A binder at this site has to cover exposed aromatic rings and a proline while also accommodating the acidic side chains and backbone polar groups around them. Burying the nonpolar surface usually pays, whereas burying a polar group without a partner usually costs. The target is an M67 family peptidase from Chloroflexota. All structures and binding effects here are computed, not measured, and may be mistaken.

Target sequence: MAQPQHAPKTPPETQVNPVKITDAQLKEIYAHAKESYPHECCGFLLGHFEAGGQVRRVRRAANQNTERTDRFVIAPEEFAQAQFAADDAELDIIGIYHSHPDWPPIPSQTDMDSAWDEVFYLITSVHEGRPLNTNIWRLARSGPRRFEQVSLEILDENELKDTE

The starting design is a minibinder of 92 residues: SSEEREVLRELVRNIPKLLSESDRILGNFERKVEELLRKAGAPEEEIREFMSAFRKDAEKVKAIKDLSAAYNSLFKYYRKYMKLVRRFRARQ

Computed backbone of the complex, before any changes:
Amino acid sequence: MAQPQHAPKTPPETQVNPVKITDAQLKEIYAHAKESYPHECCGFLLGHFEAGGQVRRVRRAANQNTERTDRFVIAPEEFAQAQFAADDAELDIIGIYHSHPDWPPIPSQTDMDSAWDEVFYLITSVHEGRPLNTNIWRLARSGPRRFEQVSLEILDENELKDTE
Amino acid sequence: SSEEREVLRELVRNIPKLLSESDRILGNFERKVEELLRKAGAPEEEIREFMSAFRKDAEKVKAIKDLSAAYNSLFKYYRKYMKLVRRFRARQ
Repeated sequence: MAQPQHAPKTPPETQVNPVKITDAQLKEIYAHAKESYPHECCGFLLGHFEAGGQVRRVRRAANQNTERTDRFVIAPEEFAQAQFAADDAELDIIGIYHSHPDWPPIPSQTDMDSAWDEVFYLITSVHEGRPLNTNIWRLARSGPRRFEQVSLEILDENELKDTE
Repeated sequence: SSEEREVLRELVRNIPKLLSESDRILGNFERKVEELLRKAGAPEEEIREFMSAFRKDAEKVKAIKDLSAAYNSLFKYYRKYMKLVRRFRARQ
């Protein structure tokens, strides 16, 4: 019968639109990544899932990992505080960002093992102290556990449509 | 929801003891998930299946000896099961 030529990808429940972030928000992440180089930085993206996802705040987290440069650790209190801050601002935690010092912006096996369902993963590669490439990922909603890349749209702050 | 927020507060409060008291902490979390699923209207047959899956997930957390890896895994399952509760809540 019909062959599964295109293995079904379960789209995000919200939309197939790109995840949106402003240039200023991306620069906040880049600054954090530069400050942390050669270590990984990490933090939260707070915003709305609707319309593919829209980042409204970047919230830094301290990377508690002191042993290796190939993973990051967020303290449990920081996770809860981020969740409460999101709730208080009527936002969601829609993503987690981190940097890859001198590595591609592609999820590692460690990232896969620790990944949270439903959130986007924004990864910025930093080459010799300079952030160069940023990709955004999510876990596939069906089939084998894997990251799939999603589109990222970078907006000018003047084009951002905030609340009325 | 305020119920989900309270579950998270309780989990965070107990994280310093996660490795030494994992059975109690995960047992309490299991009971909260089951209660929330029932309140959200999930059929009892499905709740039984979900809680069986929860217990397998809990065993994975209990097997982790590094505290930060353990609570990262715990938060992953917190989000998984609160998402499940929300799916049933939305069907009402």

The binder meets the target through its helices 1 and 4. Each round makes one or two mutations in the template, which is the best design so far.

Round 1 makes Y71D in binder helix 4, where the tyrosine rests on target P76 and hydrogen-bonds to the backbone of target I74. Predicted affinity falls. The aspartate hardly reaches P76, and a new salt bridge from binder R86 to target D92 does not make up the difference. A short, charged side chain is probably a poor cover for the proline ring.

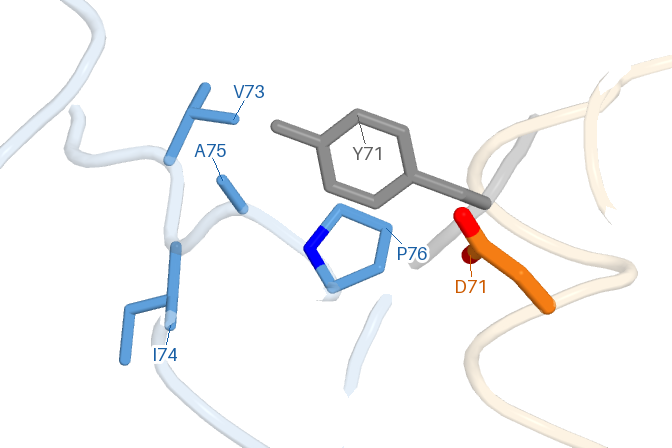
Y71D beside target V73, I74, A75 and P76, with the old side chain in gray, the new one in orange and target residues in blue. Only one of the repeated predictions is pictured each time, with dashes for its possible hydrogen bonds; a bond that most other predictions lack is treated as absent in the text.

Round 2 combines R5I and R9W in helix 1. Both arginines lie against target F84, and R5 also forms salt bridges with target D87 and D88. The calculation strongly disfavors the pair. It yields no reliable pose, so new contacts cannot be read. Lost charge pairing and added bulk are both plausible causes, and the round does not separate them.

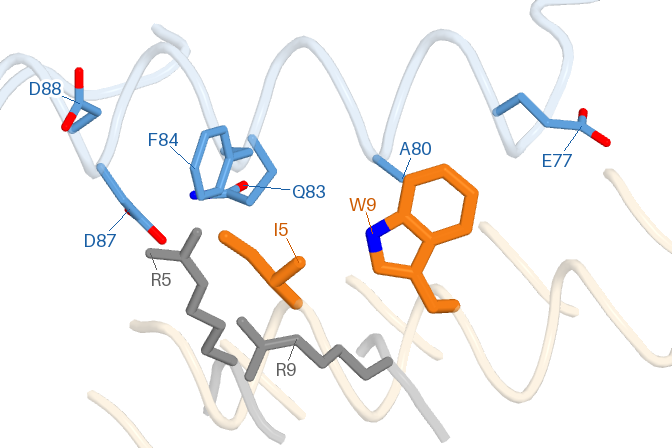
R5I and R9W, with target residues including F84, D87 and D88.

Round 3 tries S68I, at a helix 4 serine that only grazes target V73. Computed binding goes down sharply, and the complex cannot be modelled with confidence. There may be too little room here for a branched, larger side chain.

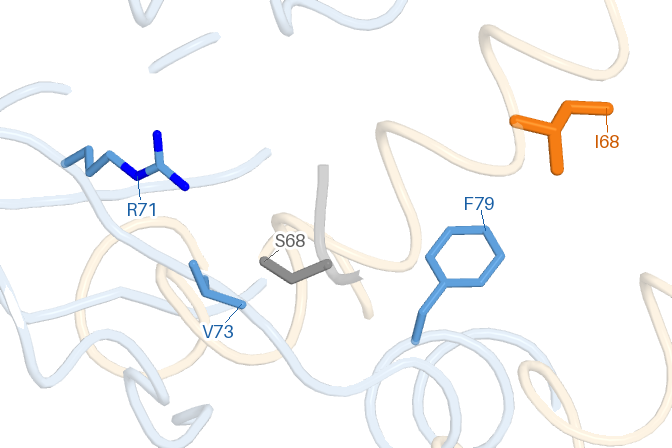
S68I laid onto the template's pose, near target R71, V73 and F79.

In round 4, L8W replaces a helix 1 leucine seated among target F79, A80 and Q83. The mutation is predicted to impair binding severely. Again the binder has no dependable placement, which suggests that a space suited to leucine cannot take an indole. The starting design remains the template.

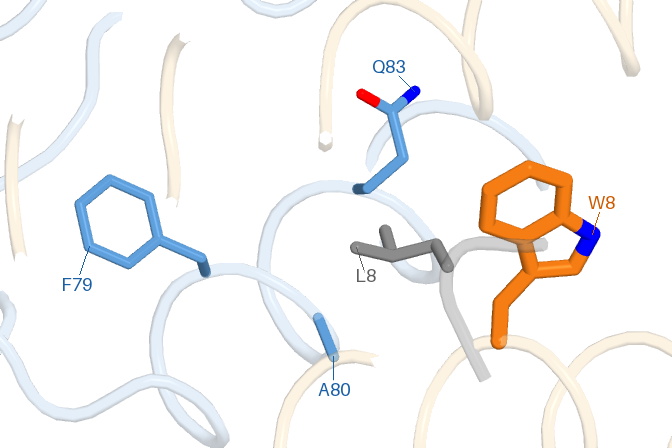
L8W with target F79, A80 and Q83.

Round 5 makes Y71F, removing the hydroxyl from the binder ring that contacts target P76 and hydrogen-bonds to the I74 backbone. Predicted affinity rises greatly, and this variant becomes the template. The hydrogen bond is gone, but the ring now meets target F79 as well as P76. Nearby, binder F75 trades P76 for target Q83 and I93, while binder R79 loses contact with target W116. The likely explanation is that a ring with no hydroxyl to satisfy can settle more fully onto the nonpolar patch.

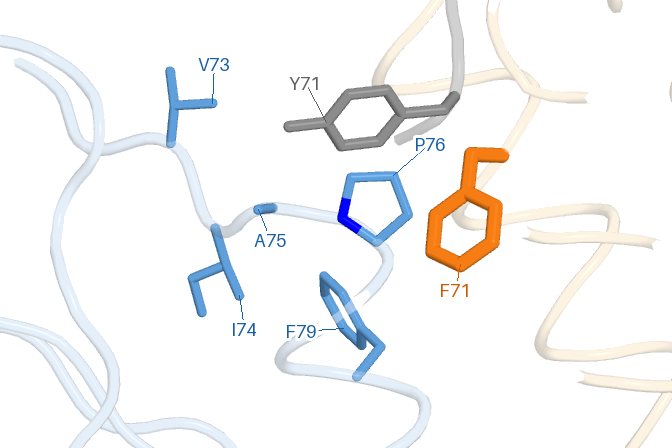
Y71F among target V73, I74, P76 and F79.

Round 6 pairs F71W with K83H. In the template, F71 covers target P76 and F79, while K83, further along helix 4, only brushes target F49 and D92. Computed binding is about unchanged, and neither mutation is kept. The tryptophan holds the same partners as the phenylalanine, and the histidine makes no lasting contact. Unless opposite effects cancel, position 71 accepts a larger aromatic ring and the lysine contributes little.

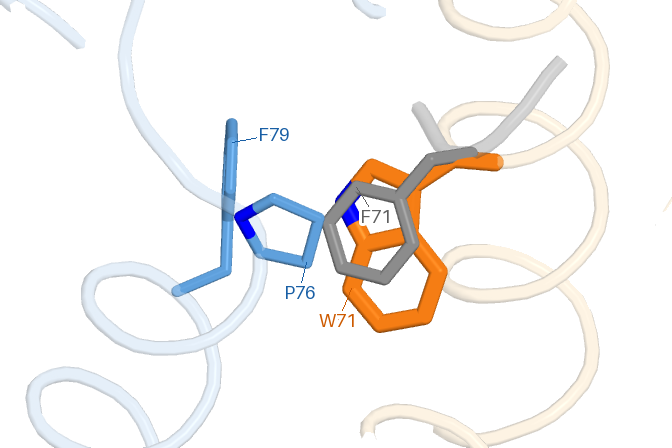
F71W with target P76 and F79.

Round 7 brings together I15S, at a helix 1 residue touching target P76, and A53D, at a helix 3 residue with no consistent target contact. The calculation favors the pair, and both mutations enter the template. S15 still touches P76, D53 stays off the interface, and binder K76 and R79 pick up contact with target W116. The contacts at the mutated positions do not explain the gain, and neither mutation can be credited alone.

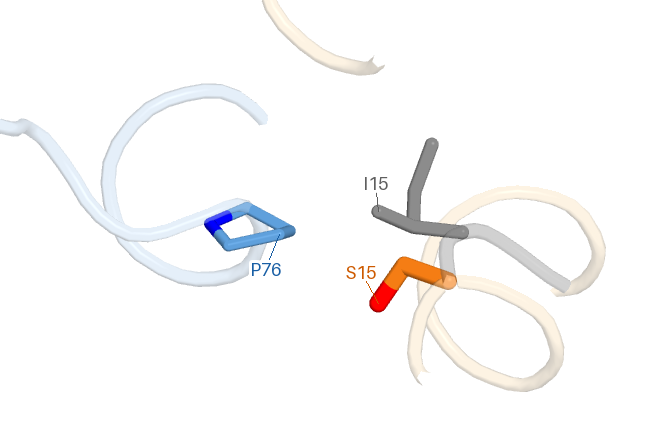
I15S next to target P76.

Round 8 tests R9M with D66W. Binder R9 leans on target F84, and D66, in a loop, is just within reach of target R71. Predicted affinity falls steeply. The methionine keeps the F84 contact, while the tryptophan finds no stable partner. Binder N72 loses its hydrogen bonds to target W116 and the S114 backbone, and binder K76 leaves W116. Either mutation might have shifted how helix 4 sits.

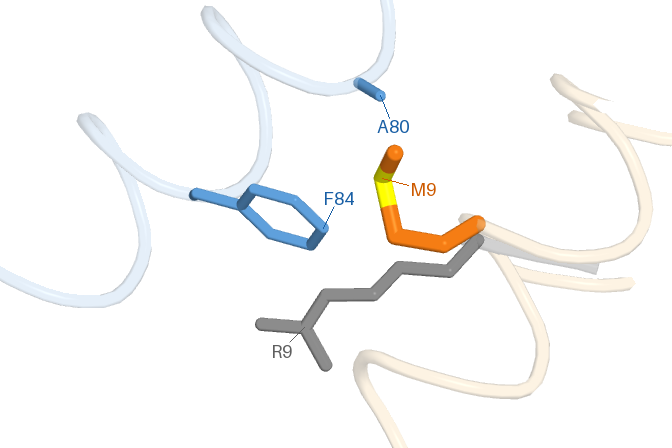
R9M beside target A80 and F84.

Round 9 makes K76A, shortening a helix 4 lysine that lies against target W116. The calculation shows no clear preference, so the template keeps its lysine. Alanine still contacts W116, which suggests that the part of the side chain nearest the backbone is enough and the charge is dispensable.

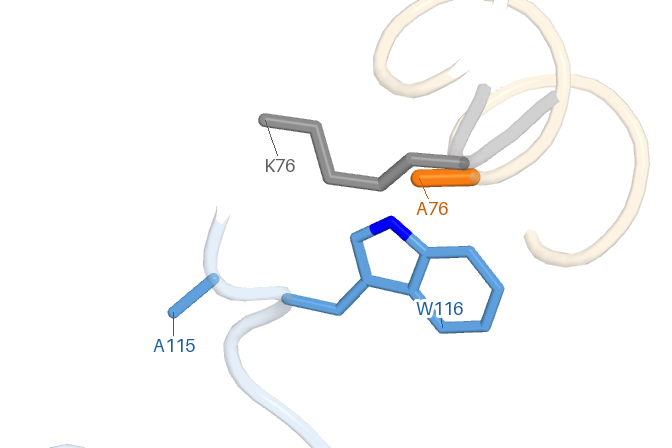
K76A with target A115 and W116.

In round 10, F75S replaces the helix 4 ring that spans target F79, Q83, I93 and W116. Computed binding drops a long way. Serine retains only a marginal touch on W116, and binder N72 no longer hydrogen-bonds to target S114 or W116. Removing the ring probably leaves a nonpolar hollow unfilled and loosens the polar contacts beside it.

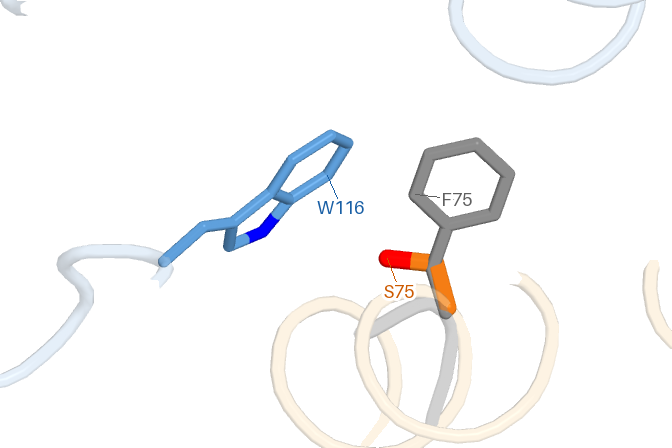
F75S near target W116, with the template laid onto the variant's pose.

Round 11 combines F71L and F75T. The first phenylalanine covers target P76 and F79, and the second contacts F79, Q83, I93 and W116. Together the mutations are predicted to impair binding greatly. No trustworthy pose emerges. The smaller side chains presumably cover too little of the patch, although the effect of leucine at 71 by itself is unknown.

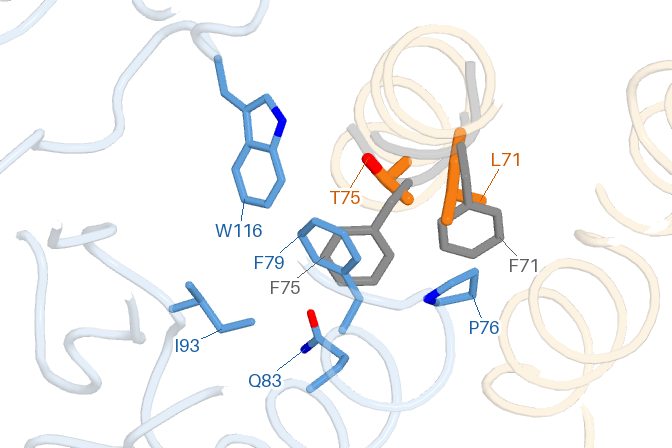
F71L and F75T laid onto the template's pose, with target P76, F79, Q83, I93 and W116.

Round 12 tries F75K, putting a long, flexible side chain where the ring meets target F79, Q83, I93 and W116. This is heavily disfavored by the calculation. Lysine reaches F79 and W116 but gives up Q83 and I93. Binder L8 gains target F79 and binder Y78 gains Q83, yet W116 loses its hydrogen bond with binder N72 and its contact with binder K76. A thin chain ending in a charge seems unable to stand in for a flat nonpolar ring.

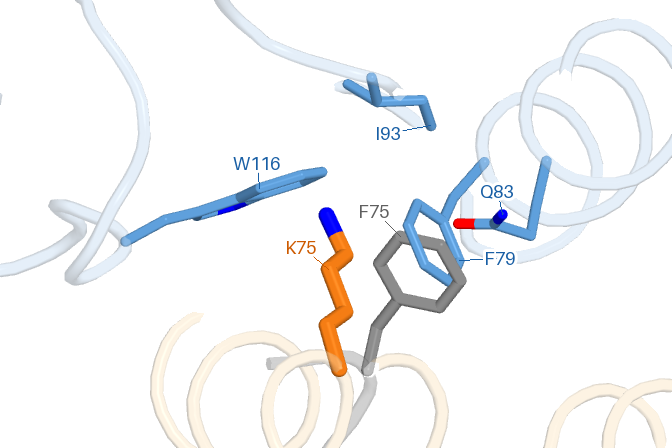
F75K among target F79, Q83, I93 and W116.

Round 13 makes R5K, at the binder arginine that rests on target F84 and pairs with D88. Predicted affinity holds roughly level, and the template is unchanged. Lysine reproduces the packing and the salt bridge, so a positive charge on a long aliphatic stem appears sufficient here.

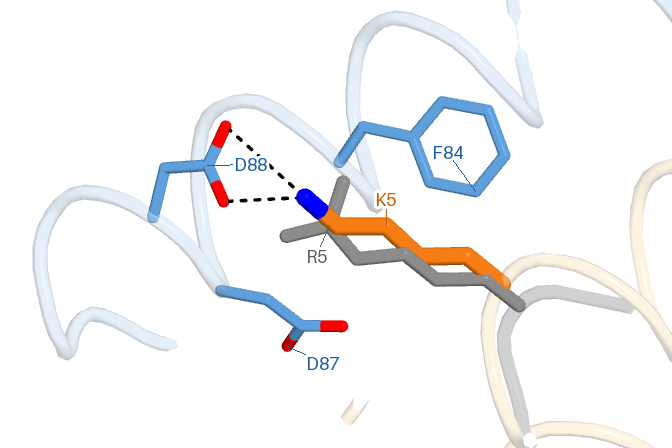
R5K with target F84, D87 and D88.

Round 14 introduces V12S in helix 1, where the valine sits against target P76 and E77. There is a large fall in computed binding. Serine only skims P76, E77 and A80, probably because it is too small and polar to supply the close packing of the valine methyl groups.

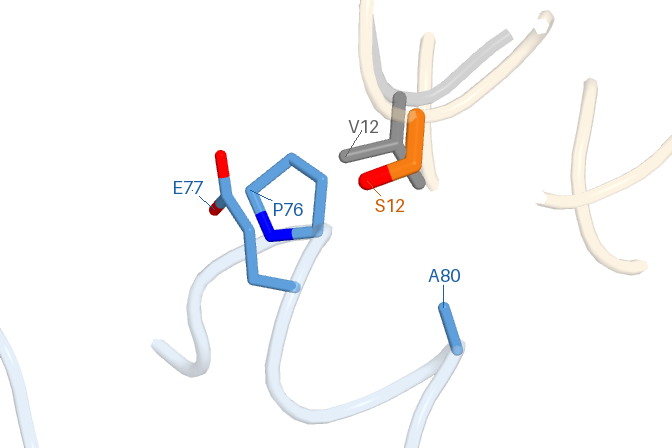
V12S beside target P76, E77 and A80.

Round 15 pairs V12L with S68L. Binder V12 contacts target P76 and E77, while S68 lightly touches target R71 and V73. The calculation disfavors the variant by a wide margin. L12 keeps the valine's partners and L68 now presses on V73 and P76, but binder N72 loses its hydrogen bonds to target S114 and W116. Extra bulk may prop the binder away from the surface. That would agree with S68I, though V12L could also contribute.

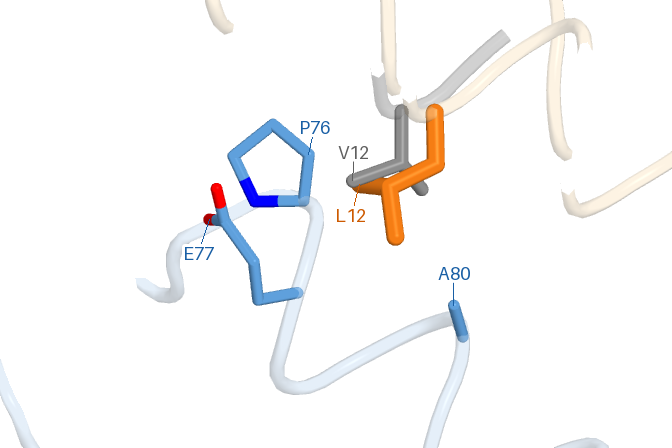
V12L with target P76, E77 and A80.

In round 16, F75R places arginine at the binder position surrounded by target F79, Q83, I93 and W116. Predicted affinity falls sharply. Like lysine, arginine keeps only F79 and W116. Binder Y78 gains target Q83 and binder R79 gains target F49, but the hydrogen bonds from binder N72 and R79 to the target backbone at S114 and I93 disappear, as does the contact of binder K76 with W116. Although the guanidinium group is flat, its charge is probably costly in this largely nonpolar spot.

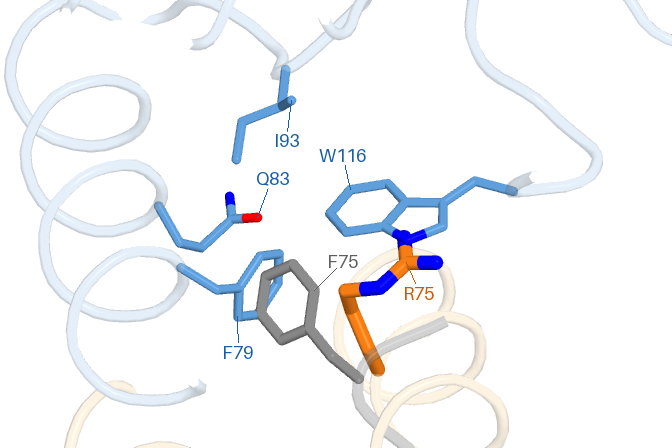
F75R among target F79, Q83, I93 and W116.

Round 17 combines F71Y and R79K. Binder F71 lies on target P76 and F79, and binder R79 lies along target W116 while hydrogen-bonding to the I93 backbone. The pair is predicted to impair binding substantially. The tyrosine contacts P76 but not F79, and the lysine keeps W116 without the backbone bond. Round 5 suggests that the restored hydroxyl accounts for at least part of the loss, so the cost of R79K remains uncertain.

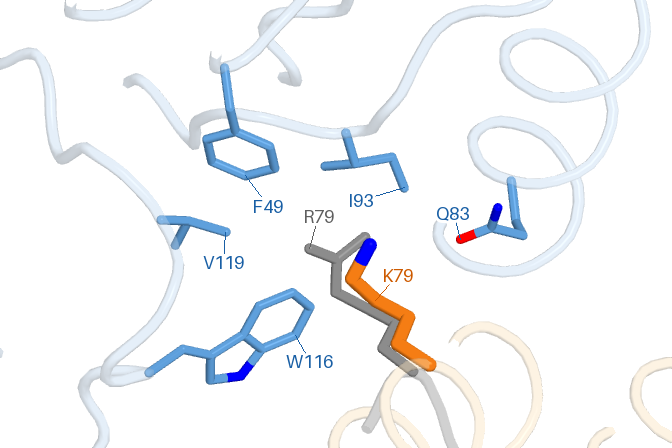
R79K with target F49, Q83, I93, W116 and V119.

Round 18 joins L8F to K76A. In the template, L8 nestles against target A80, Q83 and F84, and K76 touches target W116. Computed binding goes down greatly. F8 adds target F79 to the leucine's partners and A76 still meets W116, but the hydrogen bond from binder N72 to W116 is lost. Since K76A alone makes little difference, L8F is the likely cause. As with L8W, an aromatic ring may be too bulky to let the rest of the interface seat, even though it touches more of the target.

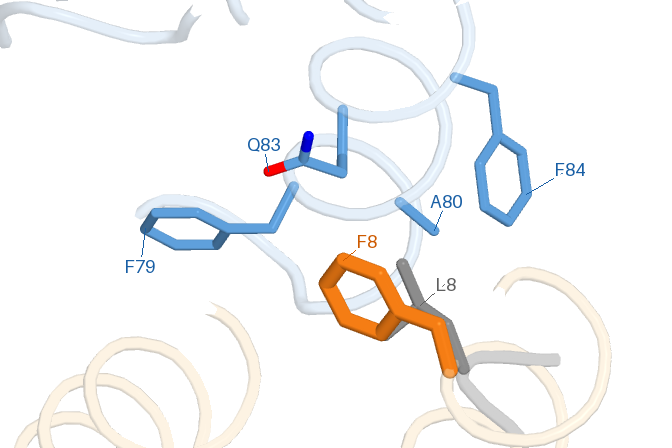
L8F beside target F79, A80, Q83 and F84.

The best design overall is the template from round 7, which carries I15S, A53D and Y71F. Its predicted binding is far better than that of the start, and its interface is modelled with confidence.

Final sequence: SSEEREVLRELVRNSPKLLSESDRILGNFERKVEELLRKAGAPEEEIREFMSDFRKDAEKVKAIKDLSAAFNSLFKYYRKYMKLVRRFRARQ

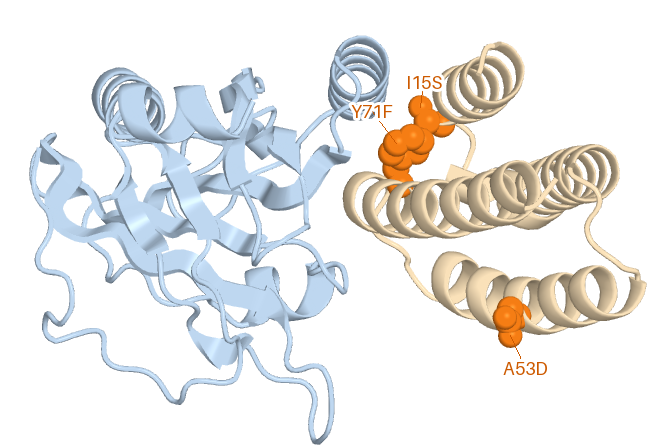
The whole final complex, with the target in pale blue, the binder in pale orange and the side chains changed by I15S, A53D and Y71F as orange spheres.

The predictions favor an interface built on aromatic rings at binder positions 71 and 75. Phenylalanine at 75 covers target F79, Q83, I93 and W116, and small polar or positively charged replacements are strongly disfavored. Position 71 prefers phenylalanine over target P76 and F79, with tryptophan apparently tolerated. Tyrosine does much less well despite its hydrogen bond, and aspartate is poorer still.

Around these rings, the predictions favor a close match in size: leucine at binder position 8, valine at 12 and a small residue such as serine at 68. Aromatics at 8, serine at 12 and bulky aliphatics at 68 are best avoided. Serine at 15 and aspartate at 53 are supported only as a pair.

At the polar rim, binder position 5 suits arginine or lysine, lying across target F84 and pairing with D88. The binder arginines at 9 and 79 are prudent to keep, although neither is tested alone, while the lysines at 76 and 83 look replaceable. Many strongly disfavored variants lose hydrogen bonding between binder N72 and target S114 or W116, so the predictions appear to favor side chains that fill the nonpolar patch while leaving those bonds in place.